A helical minibinder for a DMP19 C-terminal domain-containing protein

A lone phenylalanine stood out in the site studied here, on the DNA mimic protein DMP19 C-terminal domain-containing protein from Eubacteriales. Around it the target offered tyrosines, many asparagines and several acidic side chains, mostly on helices. The binder was a 64-residue minibinder. Structures and outcomes alike were computed, the effects on binding coming from a structure prediction model's own scoring of the interface; nothing was measured.

Target sequence: MENYAKPILENTKIPQNAVYGIYEVLIDKQSDNISLNEIERDVYLICNYEGEINNGGFDQFLFNGYNTNLFDGEFVKLTKEALLKIKANKNAEFIDSAMNIVGESKTGAETDEQAEQLSELDNLFYKYPEDLSQLQLNYIEEHIDLFIK
Starting binder sequence: MTREKMKKKLEKFFDNPKEHLKSDDPIDRKLYTRIFISSAALFFSANKNTGFSDEEILEIIRER

The two are predicted to dock like this:
């Protein structure tokens, strides 16, 4: 078995590109039904979280996360746990805030009020109060030996 | 979930990555291609639980 993270980290100068290079392998593993270990899953979930918010905000993240069967339907909860593990505590708070805004809804915002509140939360995320790429890179390096094809 | 709300979500999904897919930086293009593929796969997985068929989603996409 070959470590796929080491060569990526050696050849990539931009942290975001290094993390997403690893994410590409994780997506391919998921597509091929190859199990992710807990560390690989955490990186996958955080990359997905970041991508979903940058694409369609917390509305999209909750819509997809609440309605997928991936990871036994624990997608949103496990994403928050992963953020806490990499010390992205503010981002974990954002997930709590998004969940509180939508309440019992499983389809994201159902009212204009909820949509406005989620939009305000998106704007706080877009200020990037935490450097997610660097926090993920630190986490990957701490667990480097677990990134095996 | 209403058809109009689903249409609005799909518009966000397809419109936001376009500028990165046109980037002159090949690493940026590859990165956002992978984000787009992953989000699309997750979206269709989640859609199976919302009451819209794949055909209804494709019809909404074609209206764009």
């Amino acid at each position: 078995m070959e470590n796929y993270a080491k060569p990526i980290l050696e050849n990539t100068k931009i942290p975001q590109n290094a993390v997403y290079g690893i994410y590409e392998v994780l997506i391919d593993k998921q597509s091929d039904n190859i199990s992710l270990n807990e560390i690989e899953r955490d990186v996958y979930l955080i990359c997905n979280y970041e991508g979903e918010i940058n694409n369609g905000g917390f509305d999209q993240f909750l819509f997809n996360g609440y309605n997928t069967n991936l990871f036994d339907g624990e997608f949103v909860k496990l994403t928050k746990e992963a953020l806490l593990k990499i010390k992205a505590n503010k981002n974990a708070e954002f997930i709590d805030s998004a969940m509180n805004i939508v309440g019992e809804s499983k389809t994201g915002a159902e009212t204009d009020e909820q949509a406005e509140q989620l939009s305000e939360l998106d704007n706080l995320f877009y200020k990037y109060p935490e450097d997610l790429s660097q926090l993920q890179l630190n986490y990957i390096e701490e667990h480097i030996d677990l990134f095996i094809k | 979930m209403t058809r109009e709300k689903m249409k609005k979500k799909l518009e966000k999904f397809f419109d936001n990555p376009k500028e990165h897919l046109k980037s002159d930086d090949p690493i940026d293009r590859k990165l956002y291609t992978r984000i787009f593929i992953s989000s699309a796969a997750l979206f269709f997985s989640a859609n199976k639980n919302t009451g819209f068929s794949d055909e209804e989603i494709l019809e909404i996409i074609r209206e764009r």

The phenylalanine is Phe63 of the target. The starting design was the first parent sequence, and the model could not place it on the target with any confidence, so its contacts were unknown. Each variant below was compared with the parent sequence of the moment, and a change was carried forward only where the text says so.

The first variant was Leu42Phe, in the binder's second helix. What Leu42 touched could not be said. The variant came out level with its parent in the prediction, and it too lacked a trustworthy placement. The extra aromatic bulk had no visible effect, and the starting design remained the parent sequence.

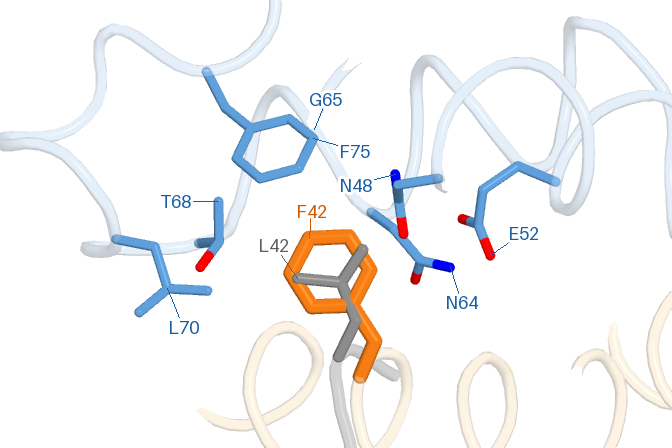
Close-up of Leu42Phe, old side chain gray, new one orange and target residues blue, with Asn48, Glu52, Asn64 and Thr68 among those drawn. Here and below, any dashes link polar atoms that lie close in one sampled model; a bond that most other predictions lack is treated as absent in the text.

Next came Lys30Asn + Leu31Phe + Leu42Ile, all in the second helix, again with no reliable contacts known beforehand. The variant came out far ahead in the prediction, and all three changes were carried forward. Phe31 now lay against target residues Tyr20, Tyr23, Cys47 and Gly51, Ile42 against Asn64, Asn67 and Thr68, while Asn30 made only slight contact with Glu24. An aromatic side chain among tyrosines probably helped, but the three changes were not separated.

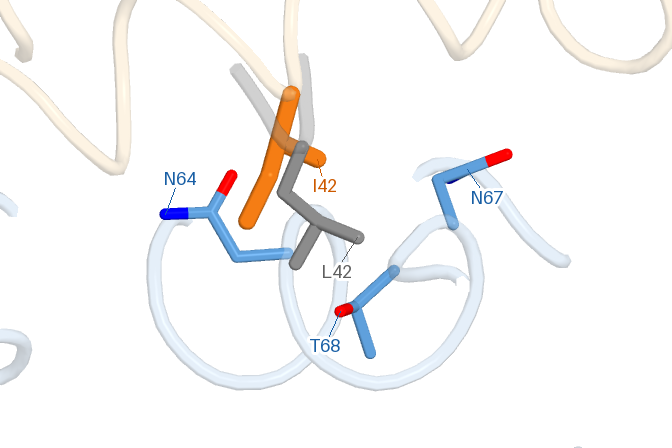
Close-up of Leu42Ile, the old binder laid onto the new pose, with target residues Asn64, Asn67 and Thr68.

Ile35Met changed a second-helix residue that rested against Gly51 and Glu52 of the target. The predicted effect was strongly negative, and the parent sequence stayed as it was. Met35 kept both neighbors and added Asn48, so the contacts do not explain the loss.

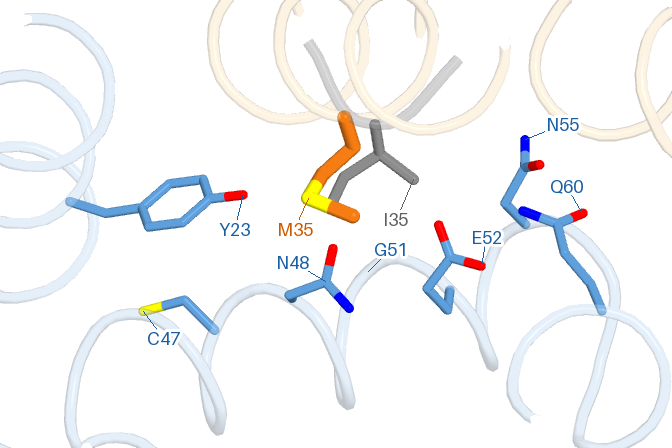
Close-up of Ile35Met, with target residues including Tyr23, Asn48, Gly51 and Glu52.

His20Val + Ile42Leu + Phe43Ile touched both helices. In the parent sequence, His20 grazed Asn54, Ile42 sat against Asn64, Asn67 and Thr68, and Phe43 met Phe63. The variant fell far behind in the prediction and was dropped. Its placement was no longer reliable, so no new contacts could be read. Replacing Phe43 removed an aromatic partner for Phe63, a possible reason, though any of the three changes could be at fault.

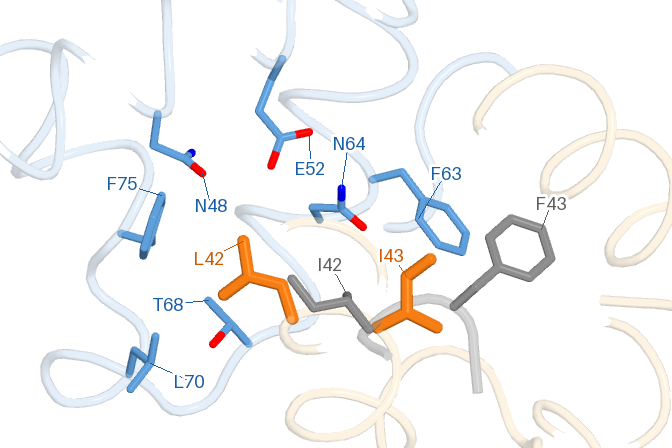
Close-up of Ile42Leu and Phe43Ile, with target residues including Phe63, Asn64 and Thr68.

Ile35Val + Ser39Ala + Ser45Gly trimmed three side chains along the second helix. Ile35 had lain against Gly51 and Glu52, Ser39 had hydrogen-bonded to Asn64, and Ser45 had lightly touched Asn67. The predicted effect was negative and large, so the parent sequence held. The model gave no dependable pose. Alanine's side chain cannot hydrogen-bond, which may have contributed, but the variant does not single out one change.

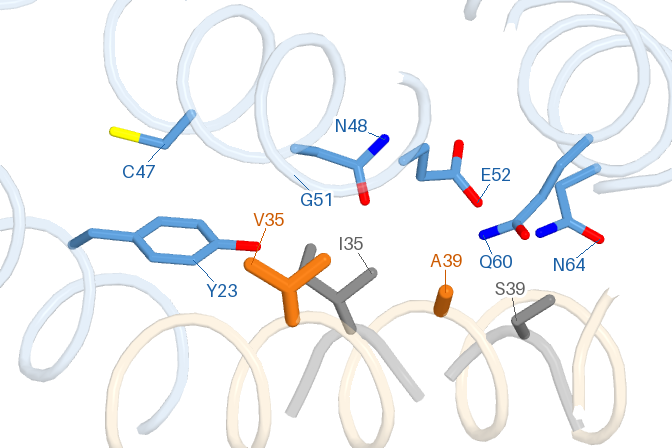
Close-up of Ile35Val and Ser39Ala, with target residues including Gly51, Glu52 and Asn64.

Phe31His tested position 31 alone. Phe31 had been in contact with Tyr20, Tyr23, Cys47 and Gly51. The variant came out far behind, and Phe31 was kept. His31 still met both tyrosines but lost Cys47 and Gly51. Histidine is smaller and more polar than phenylalanine, and probably filled this pocket less well.

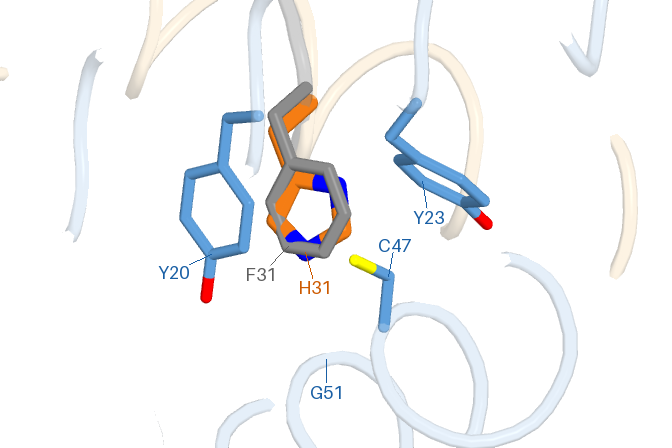
Close-up of Phe31His, with target residues Tyr20, Tyr23, Cys47 and Gly51.

Ala46Gly removed a single methyl group from the second helix, where Ala46 had touched Phe63 and Asn67. The predicted effect was strongly negative, and Ala46 stayed. No trustworthy pose remained to show new contacts. Glycine has no side chain to offer Phe63 and makes a helix more flexible; either could be the reason.

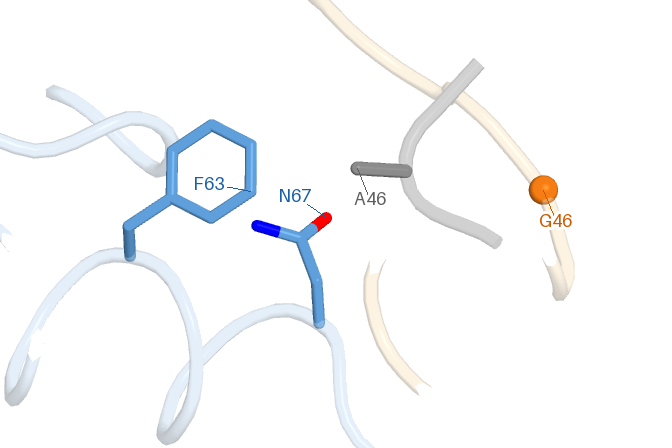
Close-up of Ala46Gly, the variant laid onto the earlier design's pose, with target residues Phe63 and Asn67.

Lys5Glu + Lys12Arg + Phe43Tyr combined two first-helix changes with one in the second. Lys5 had formed a salt bridge with Asp112, Lys12 had lain against Gly56, and Phe43 had met Phe63. The variant was far behind its parent in the prediction and went no further. Again the pose was unreliable. Glu5 would have brought a negative charge toward a negative Asp112, a likely handicap, though the other two changes cannot be cleared.

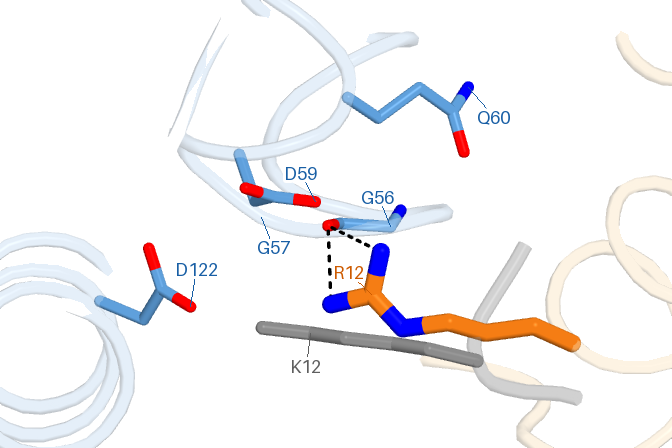
Close-up of Lys12Arg, with target residues including Gly56, Asp59 and Gln60.

Phe13Leu replaced a first-helix residue that sat against Gly56, Asp59, Gln60 and Phe63, and whose backbone hydrogen-bonded to Asn55. The variant came out plainly ahead in the prediction, and Leu13 joined the parent sequence. Yet Leu13 held no steady contact with the target. Met1 also lost its contact with Glu110, and Lys9 its hydrogen bond to the backbone of Ala109. The contacts do not account for the gain.

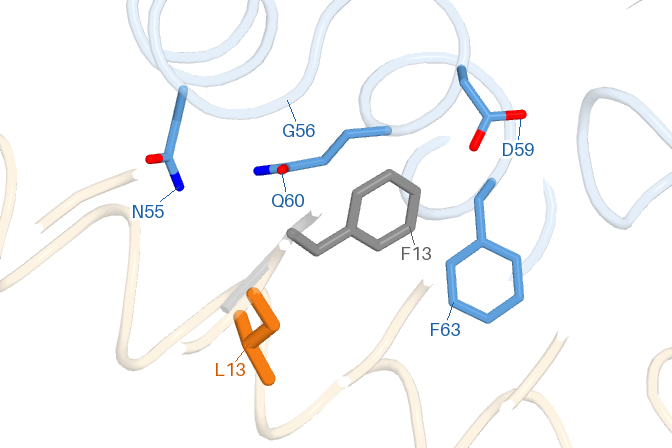
Close-up of Phe13Leu, with target residues Asn55, Gly56, Asp59, Gln60 and Phe63.

Asp25Asn removed a negative charge from the binder's loop, where Asp25 had hydrogen-bonded to the target's Asn17. The predicted effect was negative by a wide margin, so Asp25 was retained. Asn25 kept that hydrogen bond, and new ones appeared from His20 to Asn55 and from Asp28 to Gln16. Ile42 lost its contact with Phe63. That single loss seems too little to explain so large a drop.

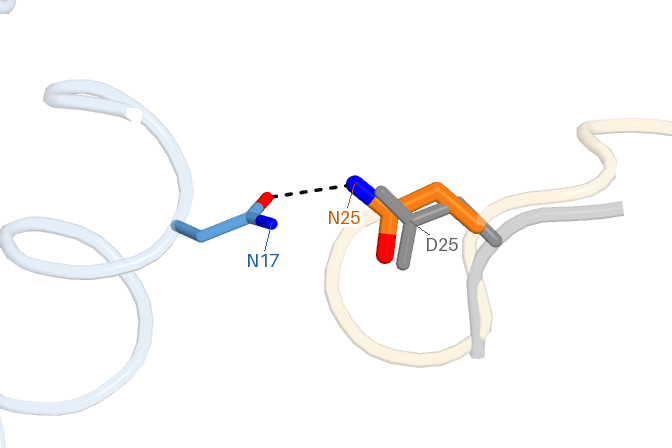
Close-up of Asp25Asn, with target residue Asn17.

Asn16Gln + Ile27Val + Phe43Gln came next. Asn16, in the first helix, had touched Asn55 and hydrogen-bonded to its backbone; Ile27 had met Asn17 and Tyr20; Phe43 had met Phe63. The variant landed far behind in the prediction, leaving the parent sequence unchanged. Gln16 still touched Asn55 but lost the hydrogen bond, while Val27 and Gln43 kept their neighbors. Met1 regained Glu110 and Lys9 the backbone of Ala109, but Asp25 lost its bond to Asn17 and Ile42 its contact with Phe63. A polar glutamine is probably a poorer partner for Phe63 than an aromatic ring, though the changes came together.

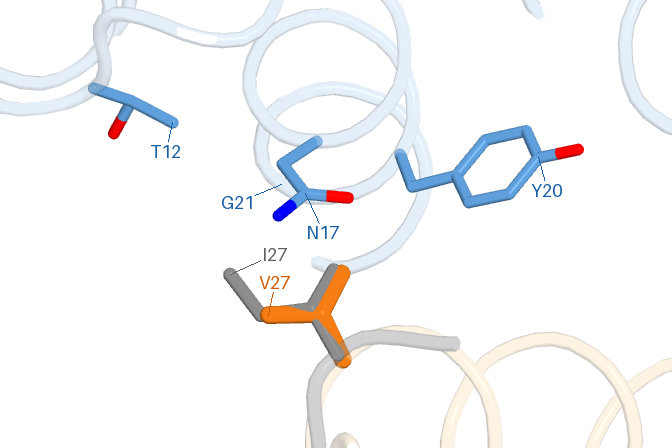
Close-up of Ile27Val, with target residues Thr12, Asn17, Tyr20 and Gly21.

Asn16Gln + Asp25Asn + Phe43Gln replaced the same Asn55, Asn17 and Phe63 partners. The predicted effect was strongly negative once more, and none of the changes was kept. Gln16 only brushed Asn55, Gly56 and Gln60, whereas Asn25 kept its hydrogen bond and Gln43 stayed near Phe63. Contacts from Met1, Met6 and Lys9 to the target's 107–110 loop appeared, while Lys5 lost Glu110 and Ile42 lost Phe63. Asp25Asn had already fared badly alone, so it may carry part of the loss.

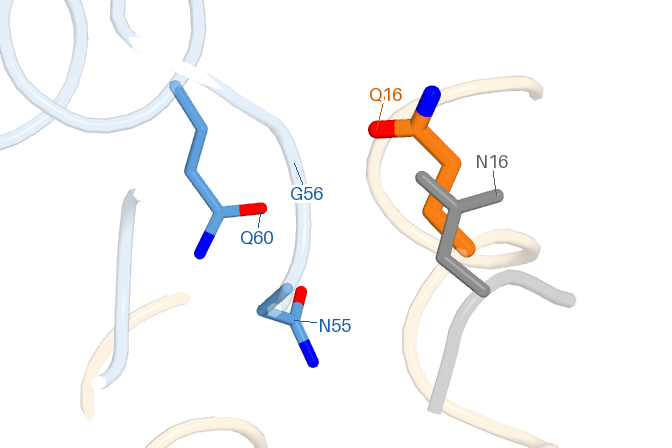
Close-up of Asn16Gln, with target residues Asn55, Gly56 and Gln60.

Lys5Ser + Tyr32Asn + Ile35Asn struck three contact residues. Lys5 had touched Glu110 and paired with Asp112; Tyr32 had met Gly51 and Asn54, with a hydrogen bond to Asn54; Ile35 had met Tyr23, Gly51 and Glu52. The variant came out far behind. The parent sequence therefore stood. Ser5 barely reached Ala109 and Asn32 reached nothing steadily. Asn35 hydrogen-bonded to Tyr23 and the backbone of Gly51, but Phe31 lost Cys47 and Gly51. Serine has no charge to pair with Asp112, one plausible cost among several.

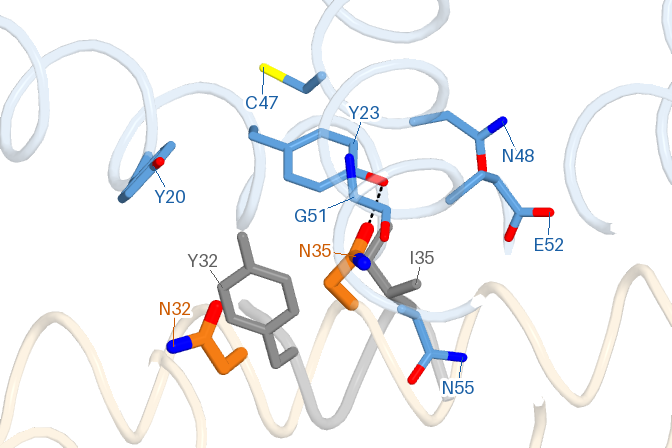
Close-up of Ile35Asn and Tyr32Asn, with target residues including Tyr23, Gly51 and Glu52.

Asn16Phe + Phe31Tyr + Ser38Val altered the Asn55 contact, the Tyr20, Tyr23, Cys47 and Gly51 contact, and a faint touch on Asn48. In the prediction this variant trailed badly, and it was set aside. Phe16 lay against Asn54 and Asn55 without the hydrogen bond. Tyr31 kept both tyrosines and hydrogen-bonded to the backbone of Cys47, and Val38 still grazed Asn48. Tyr32 lost all its listed contacts. A phenylalanine side chain cannot replace asparagine's hydrogen bond, which may be part of the reason.

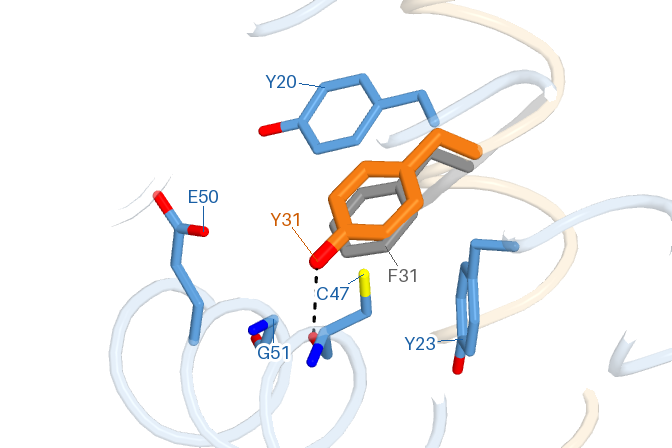
Close-up of Phe31Tyr, with target residues including Tyr20, Tyr23, Cys47 and Gly51.

Ser45Glu acted alone on a second-helix serine that lightly touched Asn67 and Asn69. The predicted effect was negative and large, and Ser45 stayed. Glu45 found no steady partner, Ile42 lost Phe63 and Asn67, and Asn49 lost Lys106. The larger, charged side chain probably did not fit where a small one had.

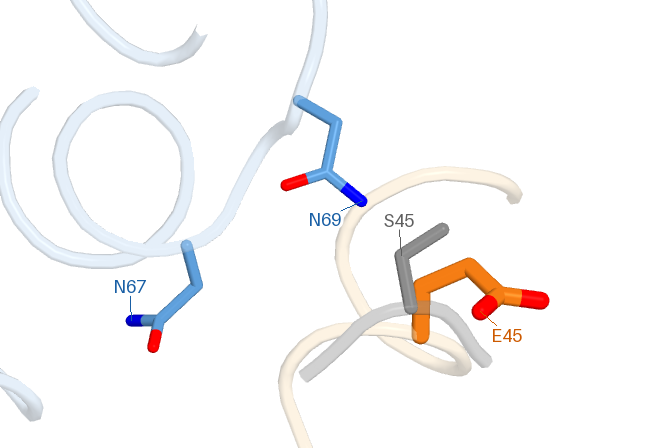
Close-up of Ser45Glu, with target residues Asn67 and Asn69.

Phe43Ile + Ser45Glu + Asn49Glu covered Phe63, the light touch on Asn67 and Asn69, and Asn49, which had hydrogen-bonded to Asn67 and touched Lys106. This variant was also far behind in the prediction, so nothing was carried forward. Ile43 still met Phe63, but neither glutamate held a steady contact, even with Lys106 nearby. Lys5 paired with Glu110, while Ile42, Ala46 and Thr50 each lost a contact. Ser45Glu had done as badly alone and may explain much of this.

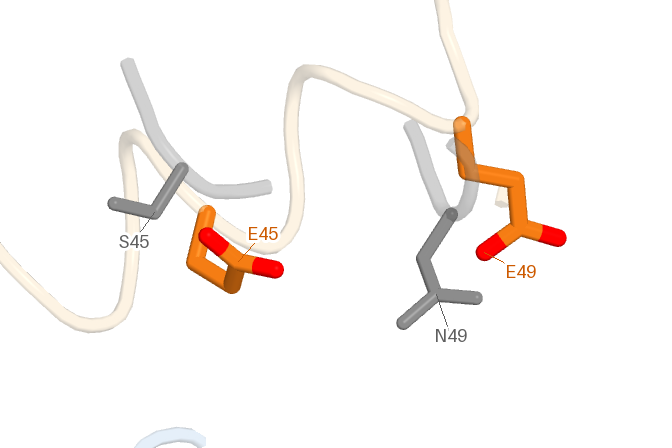
Close-up of Asn49Glu and Ser45Glu, the old binder laid onto the new pose, with no target residue close enough to be drawn.

Arg34Trp + Ser39Val + Ala46Tyr enlarged three second-helix side chains. Arg34 had formed salt bridges with Glu24 and Asp28 and touched Ile27; Ser39 had hydrogen-bonded to Gln60 and Asn64; Ala46 had met Phe63 and Asn67. The predicted effect was heavily negative, and the parent sequence was kept. No dependable pose emerged. Tryptophan cannot form arginine's salt bridges, a probable cost, though the other changes remain suspects.

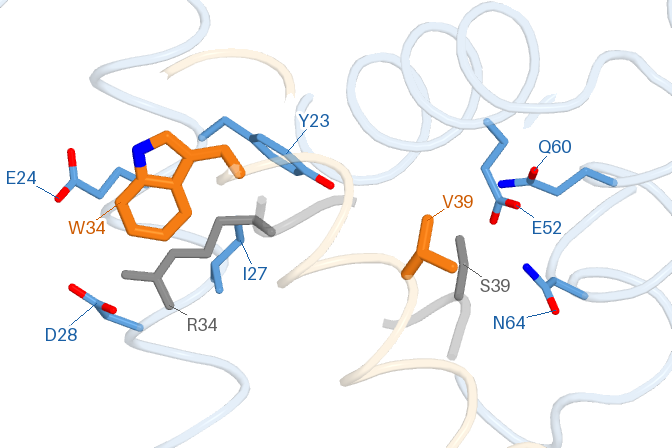
Close-up of Arg34Trp and Ser39Val, with target residues including Glu24, Asp28, Gln60 and Asn64.

Asn16Tyr + Pro17Phe + Ser39Asn changed Asn16 and its hydrogen bond to the backbone of Asn55, Pro17 with its faint touch on Asn55, and Ser39 with its bonds to Gln60 and Asn64. The variant finished far behind in the prediction and was discarded. Its pose could not be trusted. Two bulky aromatics side by side near Asn55 may have crowded the site, but the changes were not separated.

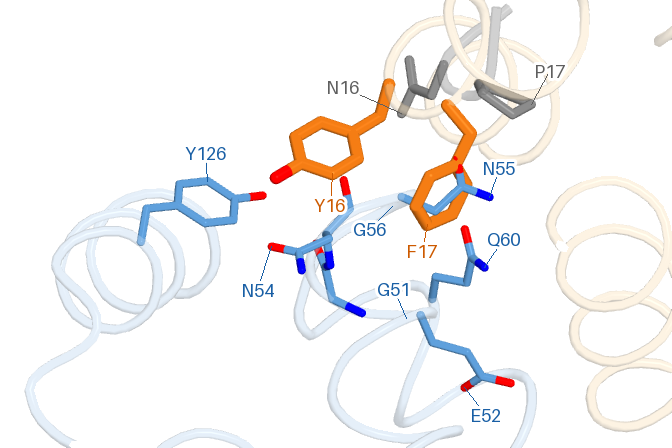
Close-up of Asn16Tyr and Pro17Phe, the variant laid onto the earlier design's pose, with target residues including Asn54, Asn55 and Gly56.

Phe43Lys + Ala46Gly + Asn49Lys altered the contacts with Phe63, Asn67 and Lys106. The predicted effect was strongly negative, and the parent sequence survived intact. No reliable contacts could be read. Ala46Gly had been as damaging alone; Lys49 would also have set like charge near Lys106.

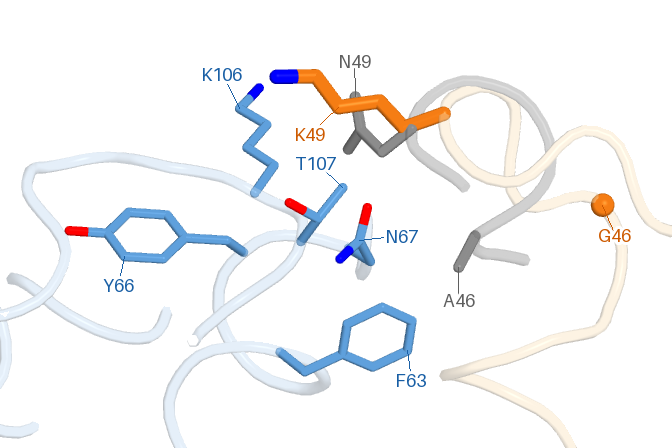
Close-up of Asn49Lys and Ala46Gly, with target residues Phe63, Tyr66, Asn67, Lys106 and Thr107.

The overall best was thus the starting design with Phe13Leu, Lys30Asn, Leu31Phe and Leu42Ile, predicted to be far ahead of where it began and placed with confidence.

Best binder sequence: MTREKMKKKLEKLFDNPKEHLKSDDPIDRNFYTRIFISSAAIFFSANKNTGFSDEEILEIIRER

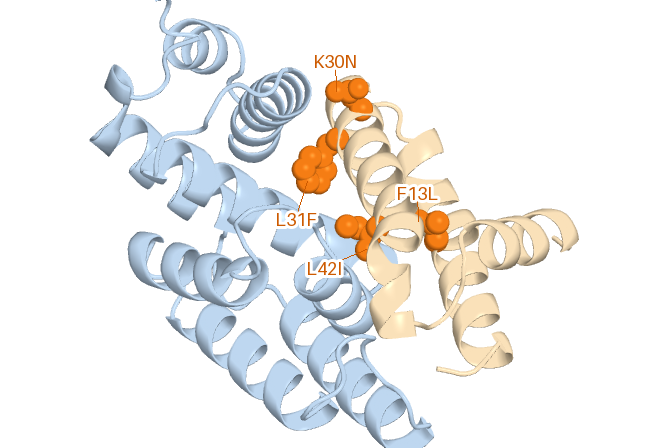
The whole final complex, target pale blue and binder pale orange, with the side chains that differ from the start as orange spheres.

The predictions favored a second binder helix that presents a mostly hydrophobic stripe to the target. Position 31 wanted phenylalanine against Tyr20, Tyr23, Cys47 and Gly51: histidine lost ground alone, tyrosine in company. Position 35 wanted isoleucine, since methionine failed alone and valine and asparagine failed within groups. Isoleucine at 42 and phenylalanine at 43 served Phe63 and its neighbors, though no single change in the improved design tested either. Small residues suited 45 and 46, where glutamate and glycine, respectively, were costly alone.

Polar and charged contacts framed that stripe. The model favored positive side chains at 5 and 34, facing Asp112 and the Glu24–Asp28 pair, and hydrogen-bonding ones at 16, 39 and 49, facing Asn55, Gln60 with Asn64, and Asn67. Support for these five is weaker, because their replacements always came in groups. Asp25 was clearly preferred over asparagine, and Leu13 over phenylalanine, for reasons the contacts do not show. For this target, the predictions advise against negative charge near Asp112, bulk or charge at 45, and the loss of even one methyl group at 46.